Client: My target is a conserved domain protein from Bacteroidales, or possibly one domain of it: MMESDEIKSIQENLKDIQGVLSEIHGFMRDLKKDYSPVDESISLDSSMLAMLLNVSPTTVYRWRARNELPYTILSSGACAYRFDEVYVAVKCGRLRARGFNRIEALRTLSVYRDGIIRGCGFEAKEKDA

My starting nanobody, numbered sequentially along the chain, is: QVQLVESGGGLVQAGGSLRLSCAASGFTSDDLIMHWYRQAPGKEREWVAAIQYTGGVAHYADSVKGRFTISRDNAKNTVYLQMNSLKPEDTAVYYCNVEEVPDSGEIRNYWGQGTQVTVSA

Where is the site?

Consultant: It runs from the target's Pro57 to Gly77, across helix, loop and strand. All structures and binding effects here are computed rather than measured, and may be mistaken. The starting nanobody has no reliable placement, so its contacts are unknown. Each candidate is compared with the parent, the best design so far.

Client: Is changing aspartate 31 to tryptophan, in CDR1, expected to keep, gain or lose binding?

Consultant: Likely to lose binding. Trading a small acid for a large ring leaves the placement uncertain, so no contact explains the loss.

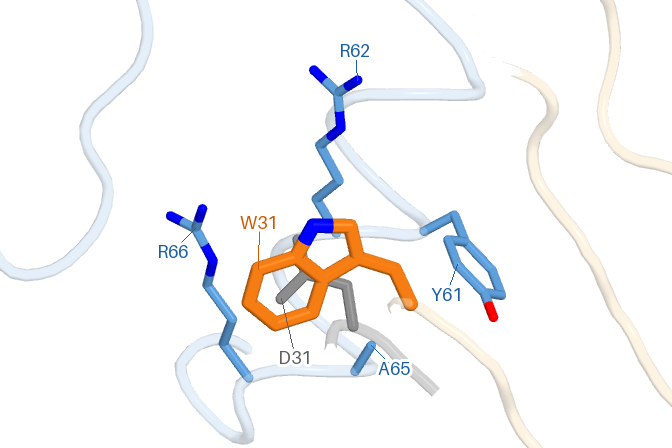
Aspartate 31 to tryptophan, with the old side chain gray, the new one orange, and target residues Tyr61, Arg62, Ala65 and Arg66 blue. Here and below, any dashes link polar atoms that lie close in one sampled model; the text counts only contacts that most of the models share.

Client: If we swap glutamine 52 to glycine in CDR2, does the binder hold on any differently?

Consultant: Yes, it is predicted to lose hold, again without a dependable pose. Glycine removes the side chain and may loosen the loop.

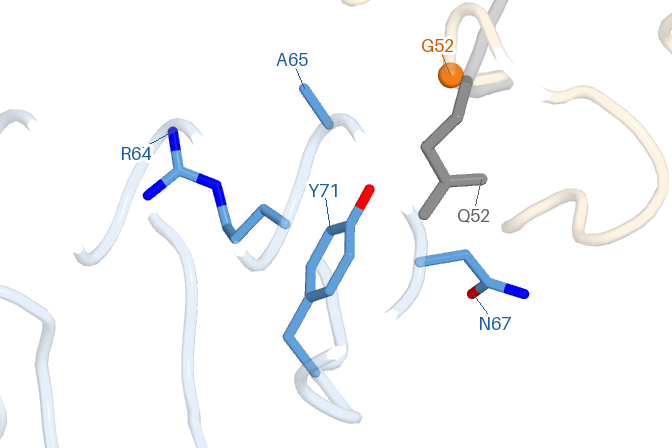
Glutamine 52 to glycine, with target Arg64, Ala65, Asn67 and Tyr71.

Client: Would alanine 50 to leucine, also in CDR2, help or hurt?

Consultant: Hurt, by prediction. The binder still doesn't settle, so I cannot say what the added bulk meets.

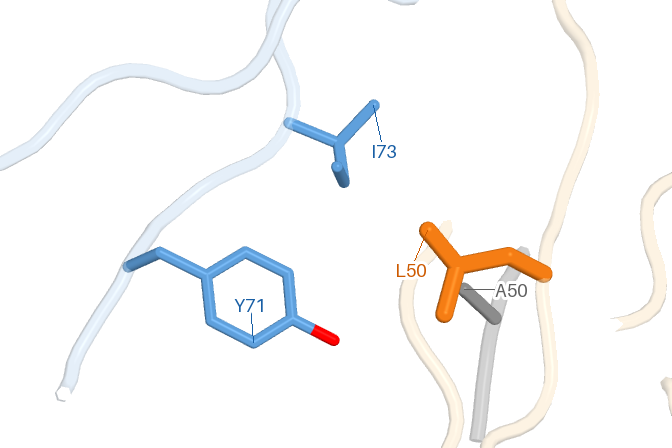
Alanine 50 to leucine, with target Tyr71 and Ile73.

Client: Is leucine 32 to proline with isoleucine 33 to leucine, both in CDR1, a gain or a loss?

Consultant: A predicted loss, with the pose unresolved. Proline may constrain the loop unhelpfully, but neither change is tested alone.

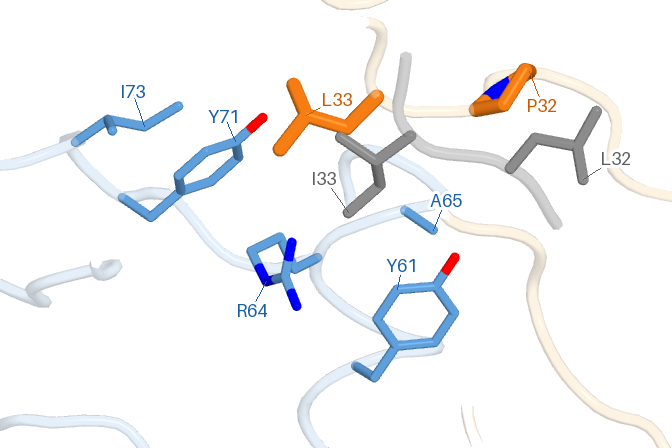
Leucine 32 to proline and isoleucine 33 to leucine, with target Tyr61, Arg64, Ala65, Tyr71 and Ile73.

Client: What should I expect from histidine 59 to tyrosine in CDR2?

Consultant: It is likely to lose binding. The larger ring brings no trustworthy contacts to interpret.

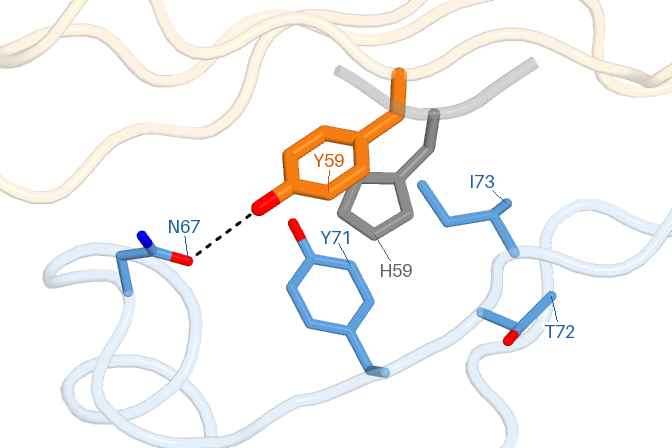
Histidine 59 to tyrosine, with target Asn67, Tyr71, Thr72 and Ile73.

Client: Does the hold differ with histidine 59 to aspartate, plus glycine 105 to asparagine in CDR3?

Consultant: Yes, the modelled hold weakens. The placement remains doubtful and the two effects cannot be separated. The starting design is still the parent.

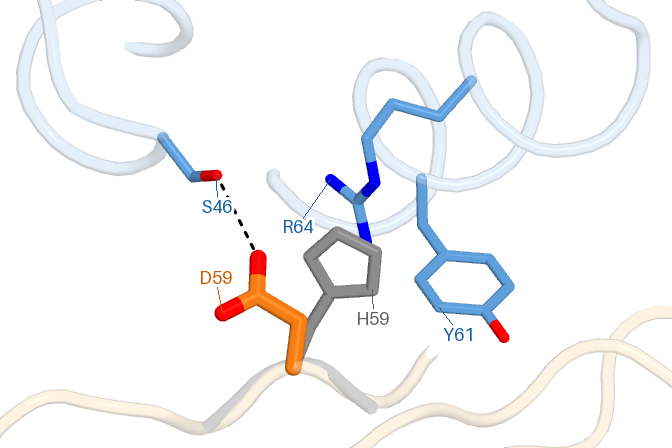
Histidine 59 to aspartate, with the old binder laid onto the new pose, beside target Ser46, Tyr61 and Arg64.

Client: Would valine 101 to leucine in CDR3 help or hurt?

Consultant: Help greatly, the predictions say. The binder now has a well-defined pose, with its Leu101 against the target's Thr58, Tyr61 and Arg62. Leucine's extra reach probably fills the space between the threonine methyl, the tyrosine ring and the arginine's carbon chain. This becomes the parent.

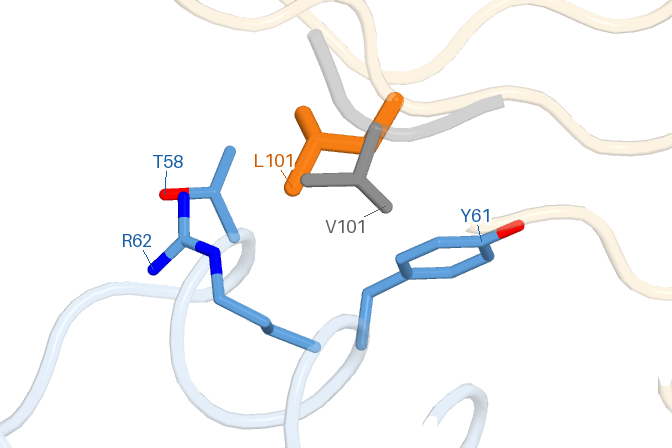
Valine 101 to leucine, with target Thr58, Tyr61 and Arg62.

Client: Taking that residue off those three neighbors, is leucine 101 to tyrosine a gain or a loss?

Consultant: A large predicted loss, and the pose becomes unreliable. A rigid ring with a hydroxyl may be too bulky for this patch. Leucine stays.

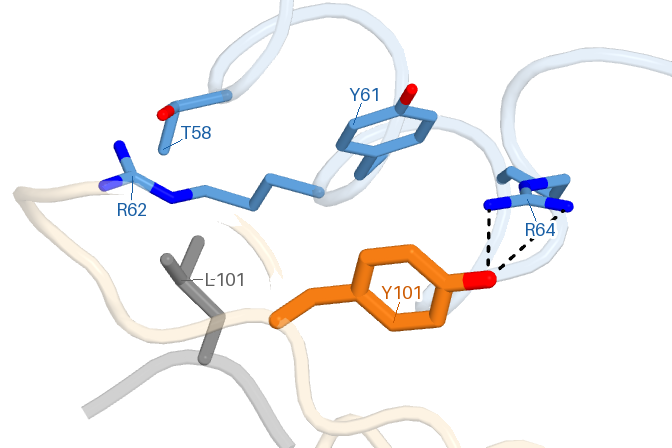
Leucine 101 to tyrosine, with target Thr58, Tyr61, Arg62 and Arg64.

Client: The binder's Glu99, in CDR3, forms a salt bridge with target Arg64, and rests on Tyr61 with a backbone hydrogen bond to it. How does glutamate 99 to glutamine fare alongside leucine 101 to valine?

Consultant: Likely to lose binding. Neutral glutamine keeps the Tyr61 contacts but forfeits the salt bridge, while valine touches the same three residues as leucine. New contacts from binder Asp31 to target Arg66, and binder His59 to target Tyr71, don't compensate. Lost charge, shorter reach or both could be responsible.

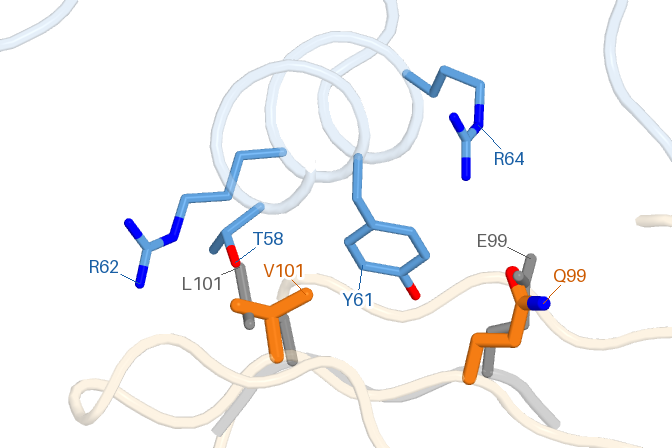
Glutamate 99 to glutamine and leucine 101 to valine, with target Thr58, Tyr61, Arg62 and Arg64.

Client: The binder's Thr54, in CDR2, only grazes target Ala65. Does threonine 54 to isoleucine alter the hold?

Consultant: Yes, it is predicted to hold on better. Ile54's backbone makes a hydrogen bond to target Asn67. Since the side chain isn't making that bond, it may help indirectly by positioning the loop. The parent now carries Ile54 and Leu101.

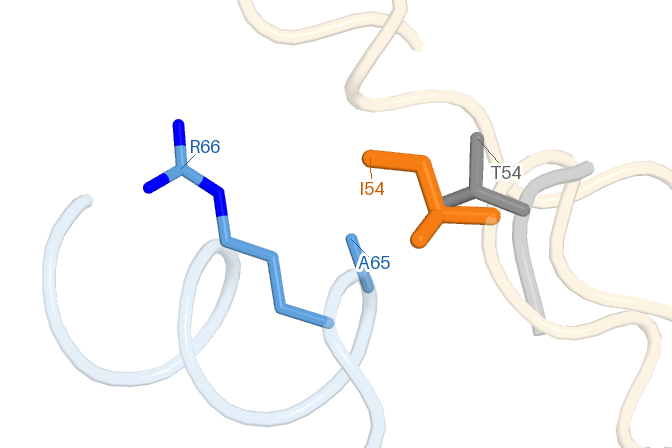
Threonine 54 to isoleucine, with target Ala65 and Arg66.

Client: The binder's Ile33 lies against target Tyr61, Arg64 and Ala65, with a backbone hydrogen bond to Tyr61. Would isoleucine 33 to phenylalanine help or hurt, combined with leucine 101 to asparagine on the Thr58, Tyr61 and Arg62 patch?

Consultant: Hurt badly, by prediction, and no credible pose remains. Phenylalanine may crowd the helix, and polar asparagine may be a poor substitute for leucine's greasy surface. Either could suffice.

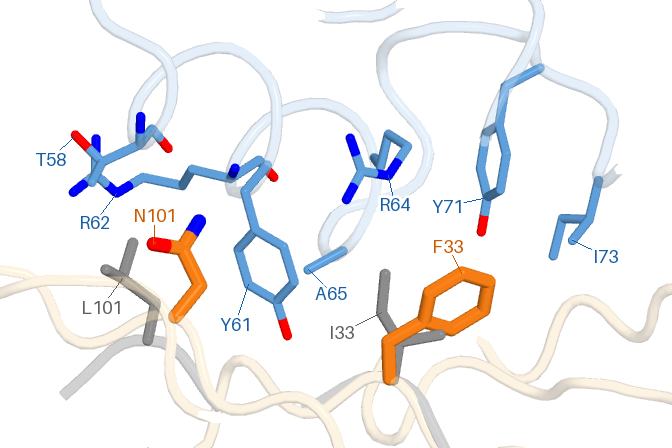
Isoleucine 33 to phenylalanine and leucine 101 to asparagine, laid onto the parent's pose, with target Thr58, Tyr61, Arg62, Arg64, Ala65, Tyr71 and Ile73.

Client: The binder's Gln52 hydrogen-bonds to target Asn67, Tyr71 and the backbone of Arg64, and Ile54 has its backbone bond to Asn67. Is glutamine 52 to threonine with isoleucine 54 to leucine a gain or a loss?

Consultant: A predicted gain. Thr52 gives up the bonds to Arg64 and Tyr71, keeps one to Asn67, and nestles against Ala65 and Asn67. Leu54 retains the backbone bond. A compact fit may outweigh the lost hydrogen bonds, though neither change can take sole credit. Both join the parent.

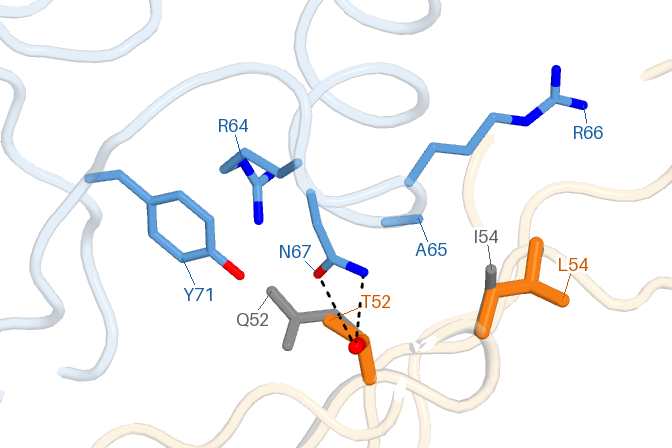
Glutamine 52 to threonine and isoleucine 54 to leucine, with target Arg64, Ala65, Arg66, Asn67 and Tyr71.

Client: The binder's Leu32 just brushes target Tyr61 and Ala65. Is leucine 32 to phenylalanine expected to keep, gain or lose binding?

Consultant: Likely to lose a great deal. Phenylalanine makes the same marginal contacts, which don't explain the drop. Elsewhere, binder His59 loses its hydrogen bond to the backbone of target Tyr71, so the ring may shift how the binder sits.

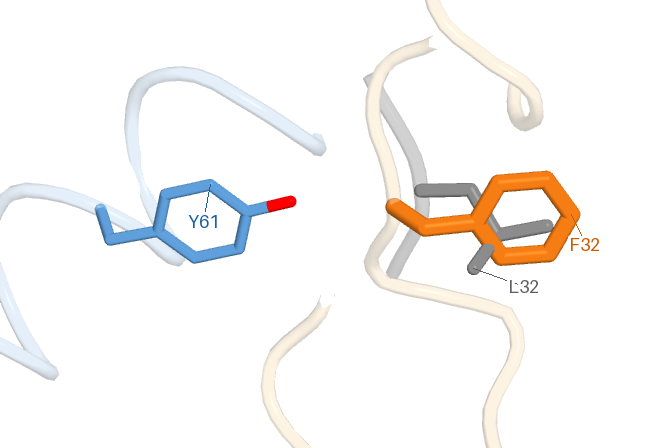
Leucine 32 to phenylalanine, with target Tyr61.

Client: Back at target Thr58, Tyr61 and Arg62, does leucine 101 to methionine make the binder hold differently?

Consultant: Yes, it is predicted to lose hold. Methionine reaches the same residues, but binder Ile33 loses its backbone hydrogen bond to Tyr61. Being hydrophobic seems insufficient here; leucine's size and branching probably matter too.

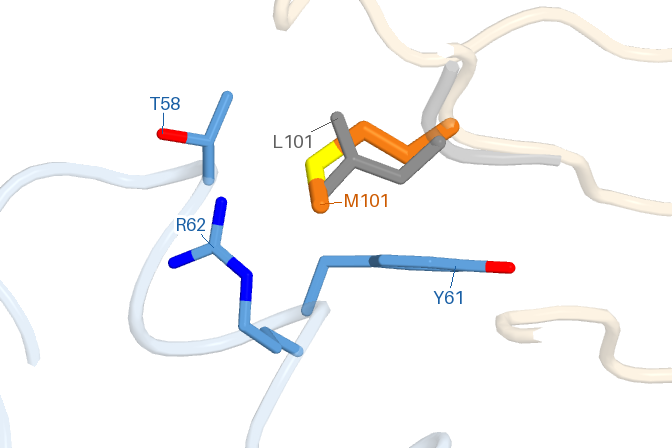
Leucine 101 to methionine, with target Thr58, Tyr61 and Arg62.

Client: The binder's Leu54 bonds through its backbone to target Asn67, and its Ile107, in CDR3, sits against target Thr58 and Tyr61. Would leucine 54 to glycine with isoleucine 107 to threonine help or hurt?

Consultant: Hurt substantially, in the prediction. Gly54 makes no lasting contact, and Thr107 keeps Tyr61 but loses Thr58. A floppier loop and a smaller nonpolar surface are both plausible causes, which this candidate cannot separate.

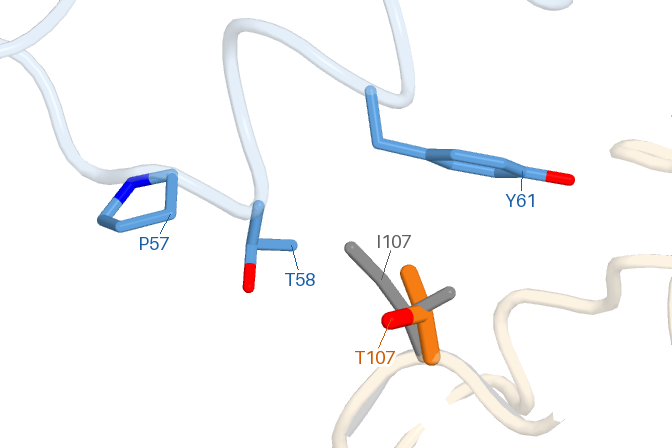
Isoleucine 107 to threonine, with target Pro57, Thr58 and Tyr61.

Client: Which design comes out best?

Consultant: The one with Thr52, Leu54 and Leu101, which has a confidently modelled interface and is predicted to bind far better than the start: QVQLVESGGGLVQAGGSLRLSCAASGFTSDDLIMHWYRQAPGKEREWVAAITYLGGVAHYADSVKGRFTISRDNAKNTVYLQMNSLKPEDTAVYYCNVEELPDSGEIRNYWGQGTQVTVSA

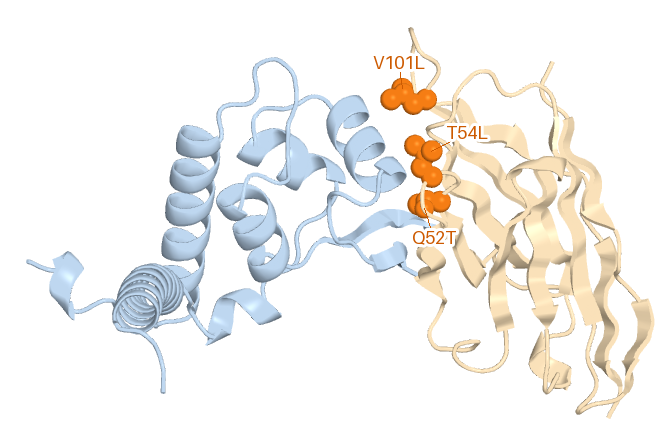
The final complex, with the target pale blue, the binder pale orange, and side chains that differ from the start as orange spheres.

Client: So what does this target want from a binder?

Consultant: The predictions favor medium, branched hydrophobic side chains around the target's Tyr61: leucine at binder position 101 above all, flanked by Ile33 and Ile107. Acids complement the target's arginines, with binder Asp31 pairing with Arg62 and Arg66, and Glu99 with Arg64.

At the target's Asn67, they favor a compact hydrogen-bonding threonine at binder 52 and leucine or isoleucine at 54, with Val57 packing alongside. The binder's His59 meets target Tyr71 and Ile73. In the framework, Trp47 covers target Ile73, Ser75 and Gly77, and Tyr37 also touches Gly77, though neither is varied here.

They disfavor tyrosine or methionine at binder 101 and phenylalanine at 32. Neutralizing Glu99, enlarging Ile33, making 101 polar, or shrinking 54 or 107 also looks risky, but that evidence comes only from paired changes.